# Editing a nanobody against a PCRF domain-containing protein

The target, a PCRF domain-containing protein or possibly one domain of it: MTTIPVKKELLEELVDLKLKFLYDEIDKILAKWSYESPTQLLQDAKTGVLEEAEDDAITLKHLIDQREELFNLKRDWNNL

The starting nanobody, numbered sequentially like the target: QVQLQESGGGSVQAGGSLTLSCAASGYTGPVITMGWFRQAPGKENEGVAAINFGGSRITYADSVKGRFTISRDNAKDTVYLRMNSLKPEDTAIYYCASRAYDEENDKVIKYWGQGTQVTVSS

Nothing here was measured in a lab: every structure and every outcome is a computed prediction.

## R57K

Suppose we drop R57K from consideration: would we miss a better binder? No, predicted binding falls sharply. R57, in the binder's CDR2, forms a salt bridge with target D24 and lies against K28. With lysine, the complex cannot be modelled reliably. The charge is preserved, so arginine's longer reach and broad, hydrogen-bonding tip are probably what matter.

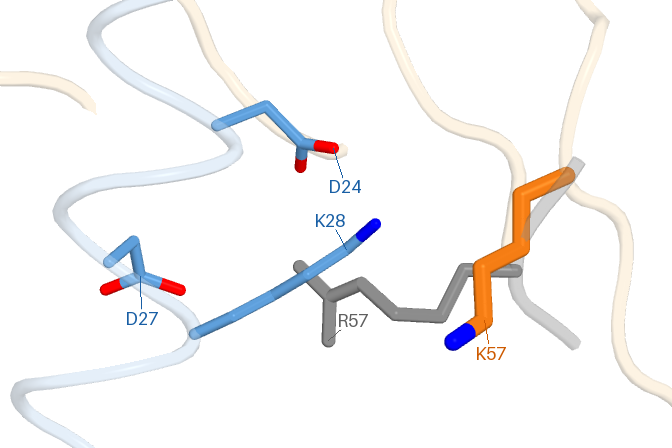
R57K near target D24, D27 and K28, with the old side chain in gray, the new one in orange and target residues in blue. Each close-up shows one of several predicted models, with close polar atoms joined by dashes; some don't hold up in repeat predictions, and the text doesn't count them.

## E103P

Does E103P gain or lose predicted affinity against the best design so far? It loses a great deal. The CDR3 glutamate touches target Y23 and hydrogen-bonds to it, while the proline variant finds no convincing position on the target. Proline removes that bond, but it also restricts the backbone and may distort the loop.

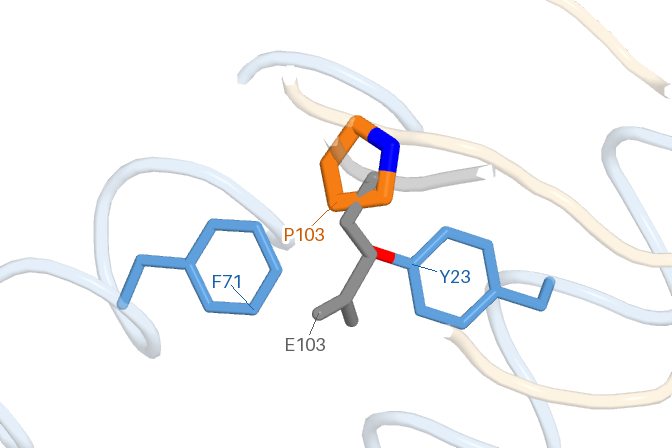
E103P with target Y23 and F71.

## F53Y

After F53Y, is the binder expected to attach better? No, about as before. Either ring at this CDR2 position rests against target K20. The added hydroxyl finds no partner and seems to offer nothing, so we keep the starting design.

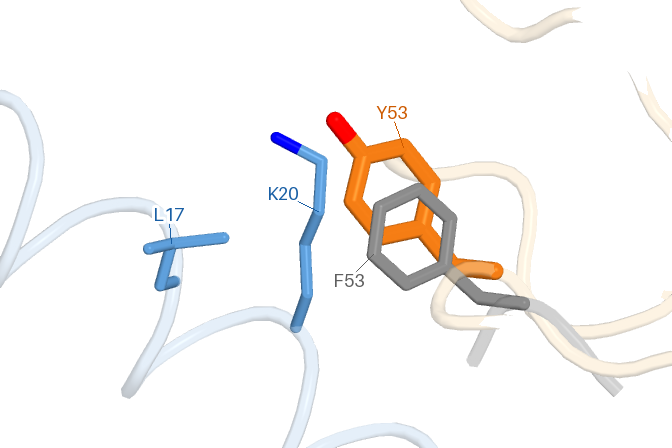
F53Y with target L17 and K20.

## Y101W

Would setting Y101W aside cost us a better binder? Yes, it is predicted to bind better, and it becomes the best design so far. The CDR3 tyrosine touches target Y23 and hydrogen-bonds to R67. Tryptophan gives up that bond but spreads across target Y23, I26, L30 and P38. Covering this hydrophobic patch apparently outweighs both the lost bond and a little lost packing between binder E103 and target Y23.

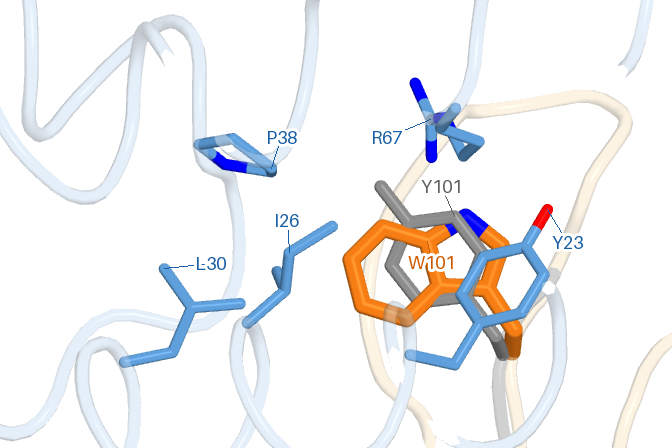
Y101W with target Y23, I26, L30, P38 and R67.

## N52W+R57V

Which way does predicted affinity move with N52W+R57V? Steeply down. Both CDR2 residues engage target D24, N52 by a hydrogen bond and R57 by a salt bridge, and the variant has no dependable docked structure. Valine removes a positive charge close to target K28, but the pair also leaves an acidic side chain without two polar partners. We cannot divide the blame between the edits.

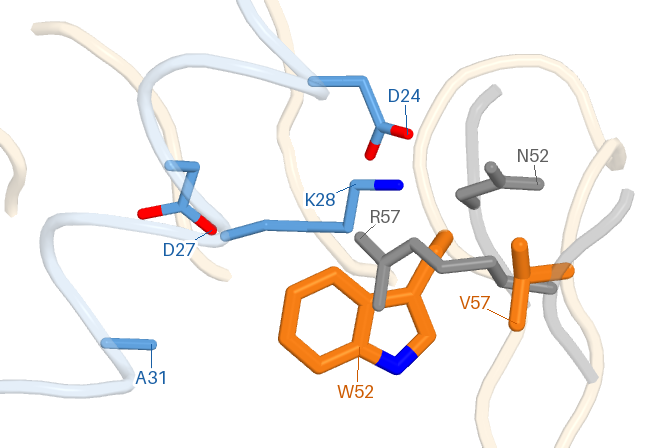
N52W+R57V laid onto the earlier design's pose, with target D24, D27, K28 and A31.

## F53A

Does the modelled binder hold on better after F53A? No, it does about as well as before. Phenylalanine leans on target K20, whereas alanine makes no lasting contact. Since neither adding a hydroxyl nor deleting the ring matters much, this contact appears to contribute little.

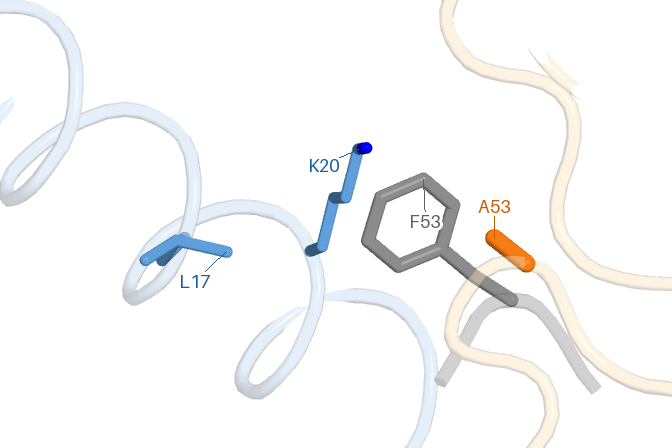
F53A with target L17 and K20.

## V108Y

If we pass over V108Y, do we miss an improvement? No, predicted binding declines. V108, in CDR3, pairs backbone to backbone with target E36. Tyrosine keeps that bond, reaches target I26, D27 and L30, and hydrogen-bonds to the backbone of Y23.

But look at its neighbors. Binder W101 loses target I26 and L30, and binder E103 loses its bond to Y23. The new ring seems to compete for a patch that tryptophan already covers well.

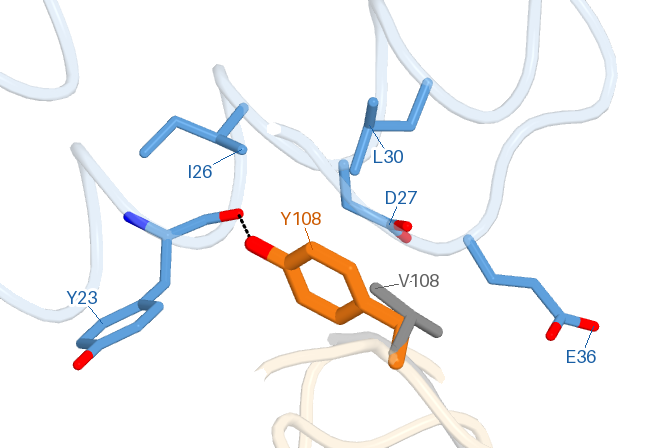
V108Y with target Y23, I26, D27, L30 and E36.

## W101L

Is affinity predicted to rise or fall with W101L? It falls a long way. Tryptophan spans target Y23, I26, L30 and P38, and with leucine no trustworthy complex emerges. Being hydrophobic is apparently not enough here: the patch seems to need a broad, flat ring.

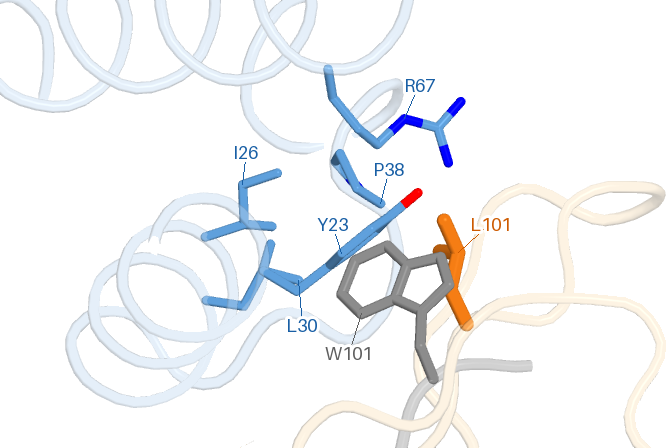
W101L with target Y23, I26, L30, P38 and R67.

## N52S

Should we expect tighter attachment after N52S? No, the prediction is about the same. Asparagine hydrogen-bonds to target D24, which the shorter serine only grazes. Binder F53 also leaves target K20, and binder E103 loses its bond to Y23. These losses do not show in the outcome, which suggests that none is essential. N52 stays.

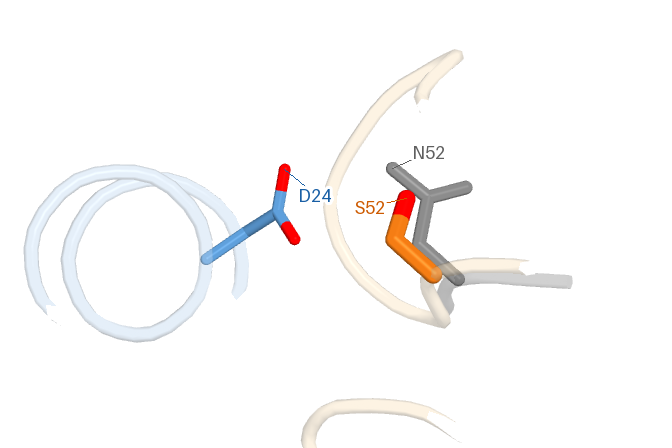
N52S with target D24.

## I32W

Would discarding I32W mean losing a better binder? No, predicted binding is far weaker. I32, in CDR1, sits against target D27, and the tryptophan variant cannot be placed with confidence. There is probably too little room against this helix for a double ring.

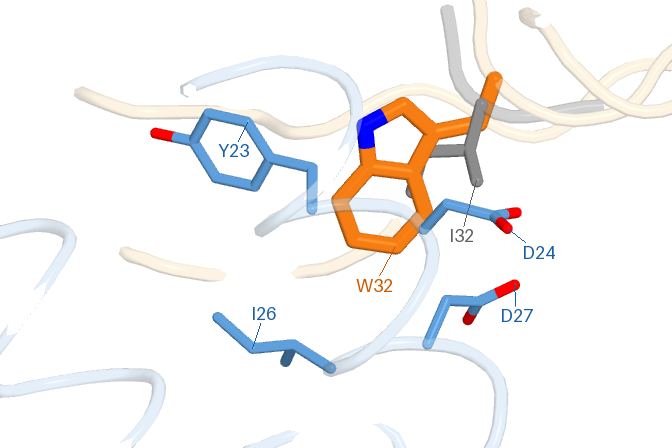
I32W laid onto the earlier design's pose, with target Y23, D24, I26 and D27.

## I32L+F53L

Does I32L+F53L gain or lose affinity in the prediction? It gains, and both edits go into the best design so far. Binder L32 keeps the contact with target D27 and adds Y23. Binder L53 still meets target K20, and the backbones of L53 and G54 now hydrogen-bond to target D24. Meanwhile binder R57 moves its salt bridge from target D24 to E25 and bonds to the backbone of D24.

CDR2 appears to settle more snugly against the helix, though we cannot credit either leucine alone.

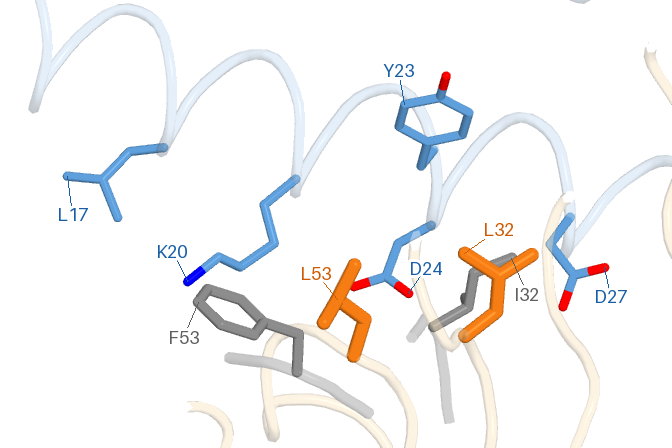
I32L+F53L with target L17, K20, Y23, D24 and D27.

## V108S

With V108S, is the binder predicted to attach better than before? Yes, and we carry the edit forward. Serine keeps valine's backbone bond to target E36 and adds a hydrogen bond to D27. Binder K107 and I109 also come to rest against target E36. A small polar side chain seems to suit this spot, serving the aspartate without crowding binder W101.

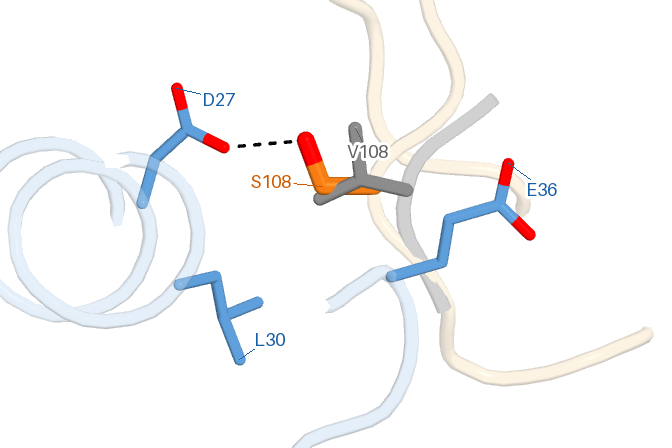
V108S with target D27, L30 and E36.

## W101Y

Could we skip W101Y, a return to the original residue, without missing a better binder? We could, because predicted binding declines. Of the patch that tryptophan covers, tyrosine touches only target Y23, leaving I26, L30 and P38. Binder I109 also loses target E36. The larger ring evidently still matters after the changes around it.

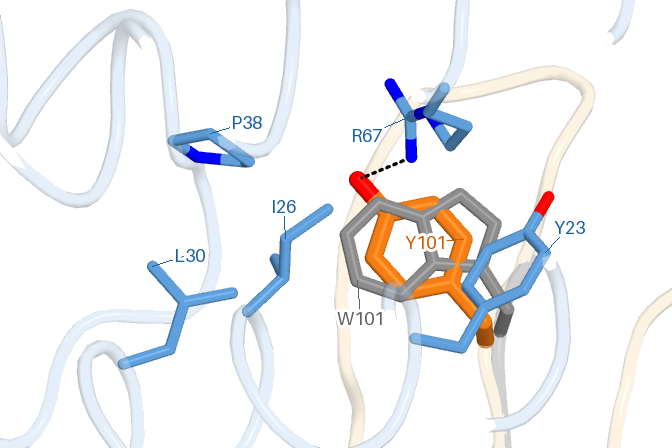
W101Y with target Y23, I26, L30, P38 and R67.

## W101L with L32, L53 and S108 in place

In this newer setting, does W101L gain or lose predicted affinity? It loses heavily. This time there is a complex to inspect, and leucine reaches only target Y23. Binder L32 also slips off Y23, and binder I109 off target E36. Tyrosine touches the same lone residue at a smaller cost, so an aromatic ring may help even when it cannot span the patch.

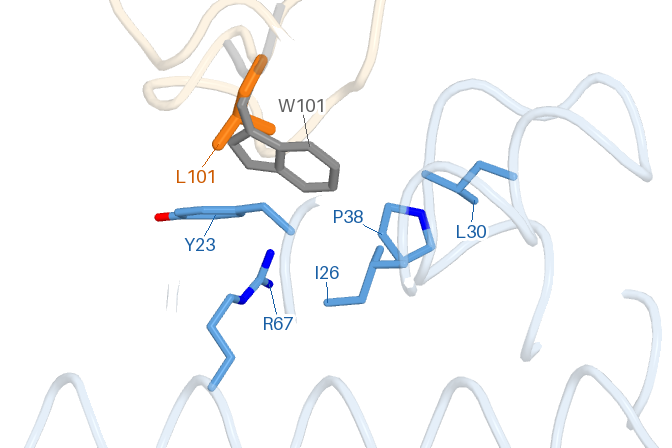
W101L with target Y23, I26, L30, P38 and R67.

## P30S+S108R

Does P30S+S108R improve the modelled attachment? No, the binder attaches less well. In CDR1, proline rests on target Y23, which serine hardly reaches. At binder position 108, arginine replaces serine's hydrogen bond to target D27 with salt bridges to D27 and E36. It also touches target L30 and A31 and bonds to the backbone of Y35.

Other contacts rearrange: binder R99 gives up target D27 for E36, and binder L53 loses its backbone bond to target D24. The new arginine may be displacing a useful partner, but either edit could account for the decline.

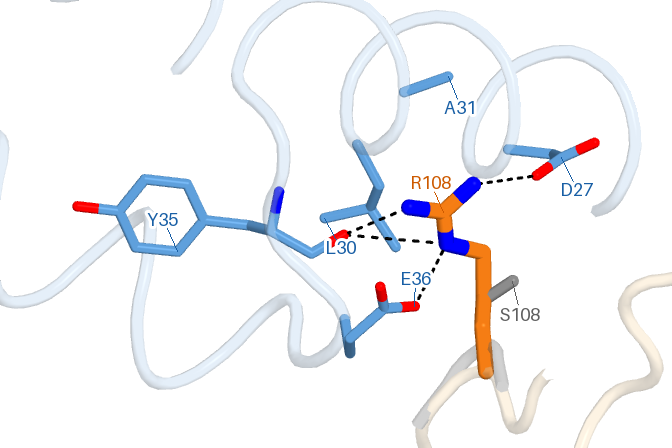
S108R with target D27, L30, A31, Y35 and E36.

## W101Y+S108T

Would leaving out W101Y+S108T deprive us of a better binder? No, predicted binding drops sharply. Tyrosine touches target Y23 and hydrogen-bonds to R67 but abandons I26, L30 and P38. Threonine keeps the backbone bond to target E36 and lacks serine's bond to D27. W101Y alone cost less, so threonine probably adds to the loss, perhaps because its extra methyl group turns the hydroxyl away.

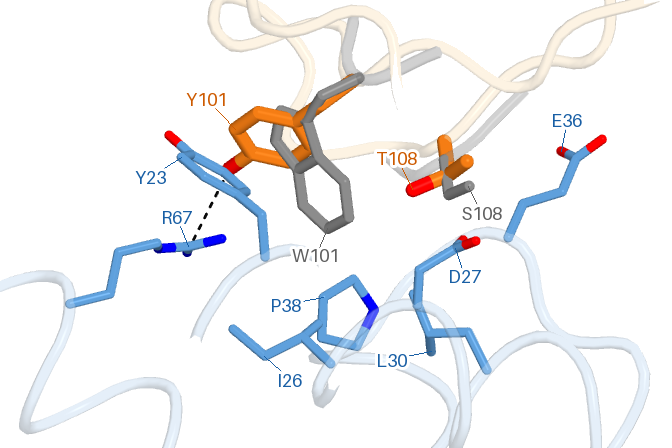
W101Y+S108T with target Y23, I26, D27, L30, E36, P38 and R67.

## D106Y

What does D106Y do to predicted affinity, raise it or lower it? It lowers it greatly. D106, in CDR3, forms a salt bridge with target R67, and the tyrosine variant yields no reliable binding arrangement. The charge pair may anchor this part of the loop, although the ring's bulk could also be responsible.

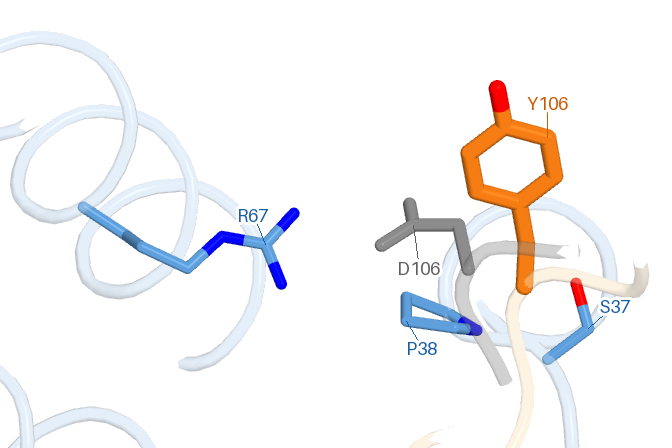
D106Y laid onto the earlier design's pose, with target S37, P38 and R67.

## E103M

After E103M, do we expect the binder to attach better? Yes, it is predicted to, and it becomes the best design so far. Glutamate hydrogen-bonds to target Y23, while methionine only brushes Y23 and F71. Such light contacts do not explain the gain, though an uncharged, flexible side chain may be more comfortable beside two aromatic rings. Since the hydrogen bond is dispensable, the earlier loss with proline more likely came from its backbone constraint.

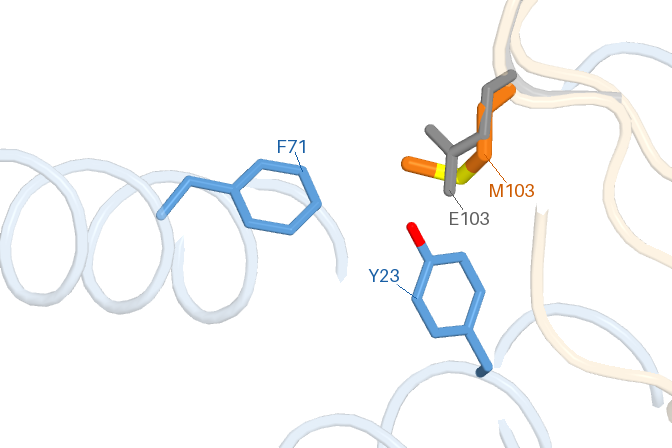
E103M with target Y23 and F71.

## P30S

If we put P30S aside, is a better binder lost? No, predicted binding declines. Proline lies against target Y23, and serine makes only glancing contact. Binder L53 and M103 gain some packing, but binder K107 loses target S37 and I109 loses E36. Proline probably helps by covering the aromatic ring or by stiffening CDR1. This edit could also explain the decline with P30S+S108R, so the effect of that arginine remains uncertain.

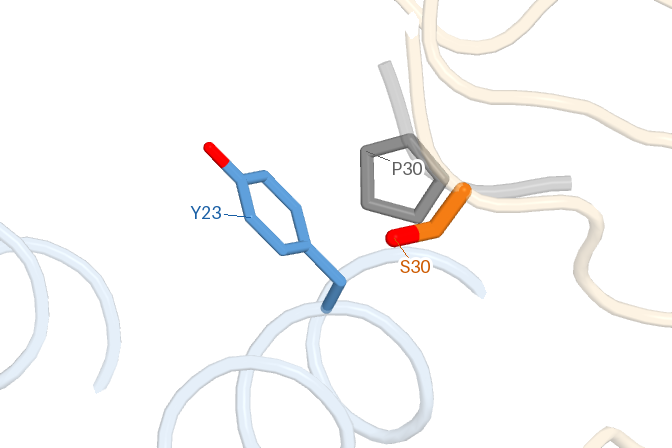
P30S with target Y23.

## What this target wants from a binder

The best design overall carries I32L+F53L+Y101W+E103M+V108S. It is predicted to bind far better than the starting nanobody, with a confidently modelled interface.

Its sequence: QVQLQESGGGSVQAGGSLTLSCAASGYTGPVLTMGWFRQAPGKENEGVAAINLGGSRITYADSVKGRFTISRDNAKDTVYLRMNSLKPEDTAIYYCASRAWDMENDKSIKYWGQGTQVTVSS

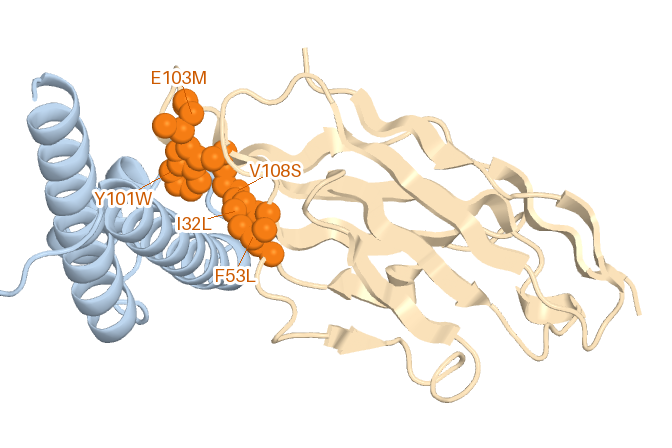
The whole final complex, with the target in pale blue, the binder in pale orange and the side chains that differ from the start as orange spheres.

The predictions favor a broad aromatic ring over the target's hydrophobic patch of Y23, I26, L30 and P38. Tryptophan at binder position 101 does this better than tyrosine and far better than leucine. Nearby, they favor compact nonpolar side chains against target Y23, with proline at binder position 30 and leucine at 32, the latter tested only together with L53. At binder position 103, they prefer methionine to glutamate.

Around that patch, the favored design gives the target's charged residues polar partners. Binder R57 pairs with target E25, and D106 with target R67. Target D27 is met by binder S108 and R99, although R99 was never varied. Backbone hydrogen bonds tie CDR2 to target D24 and CDR3 to target E36. The side chains at binder positions 52 and 53 appear more forgiving.

The predictions argue against large rings at binder positions 32, 106 and 108, against proline at 103 and serine at 30, and against replacing R57 even with lysine. They also suggest judging each new contact by what it displaces, since a side chain can touch more of the target and still weaken predicted binding.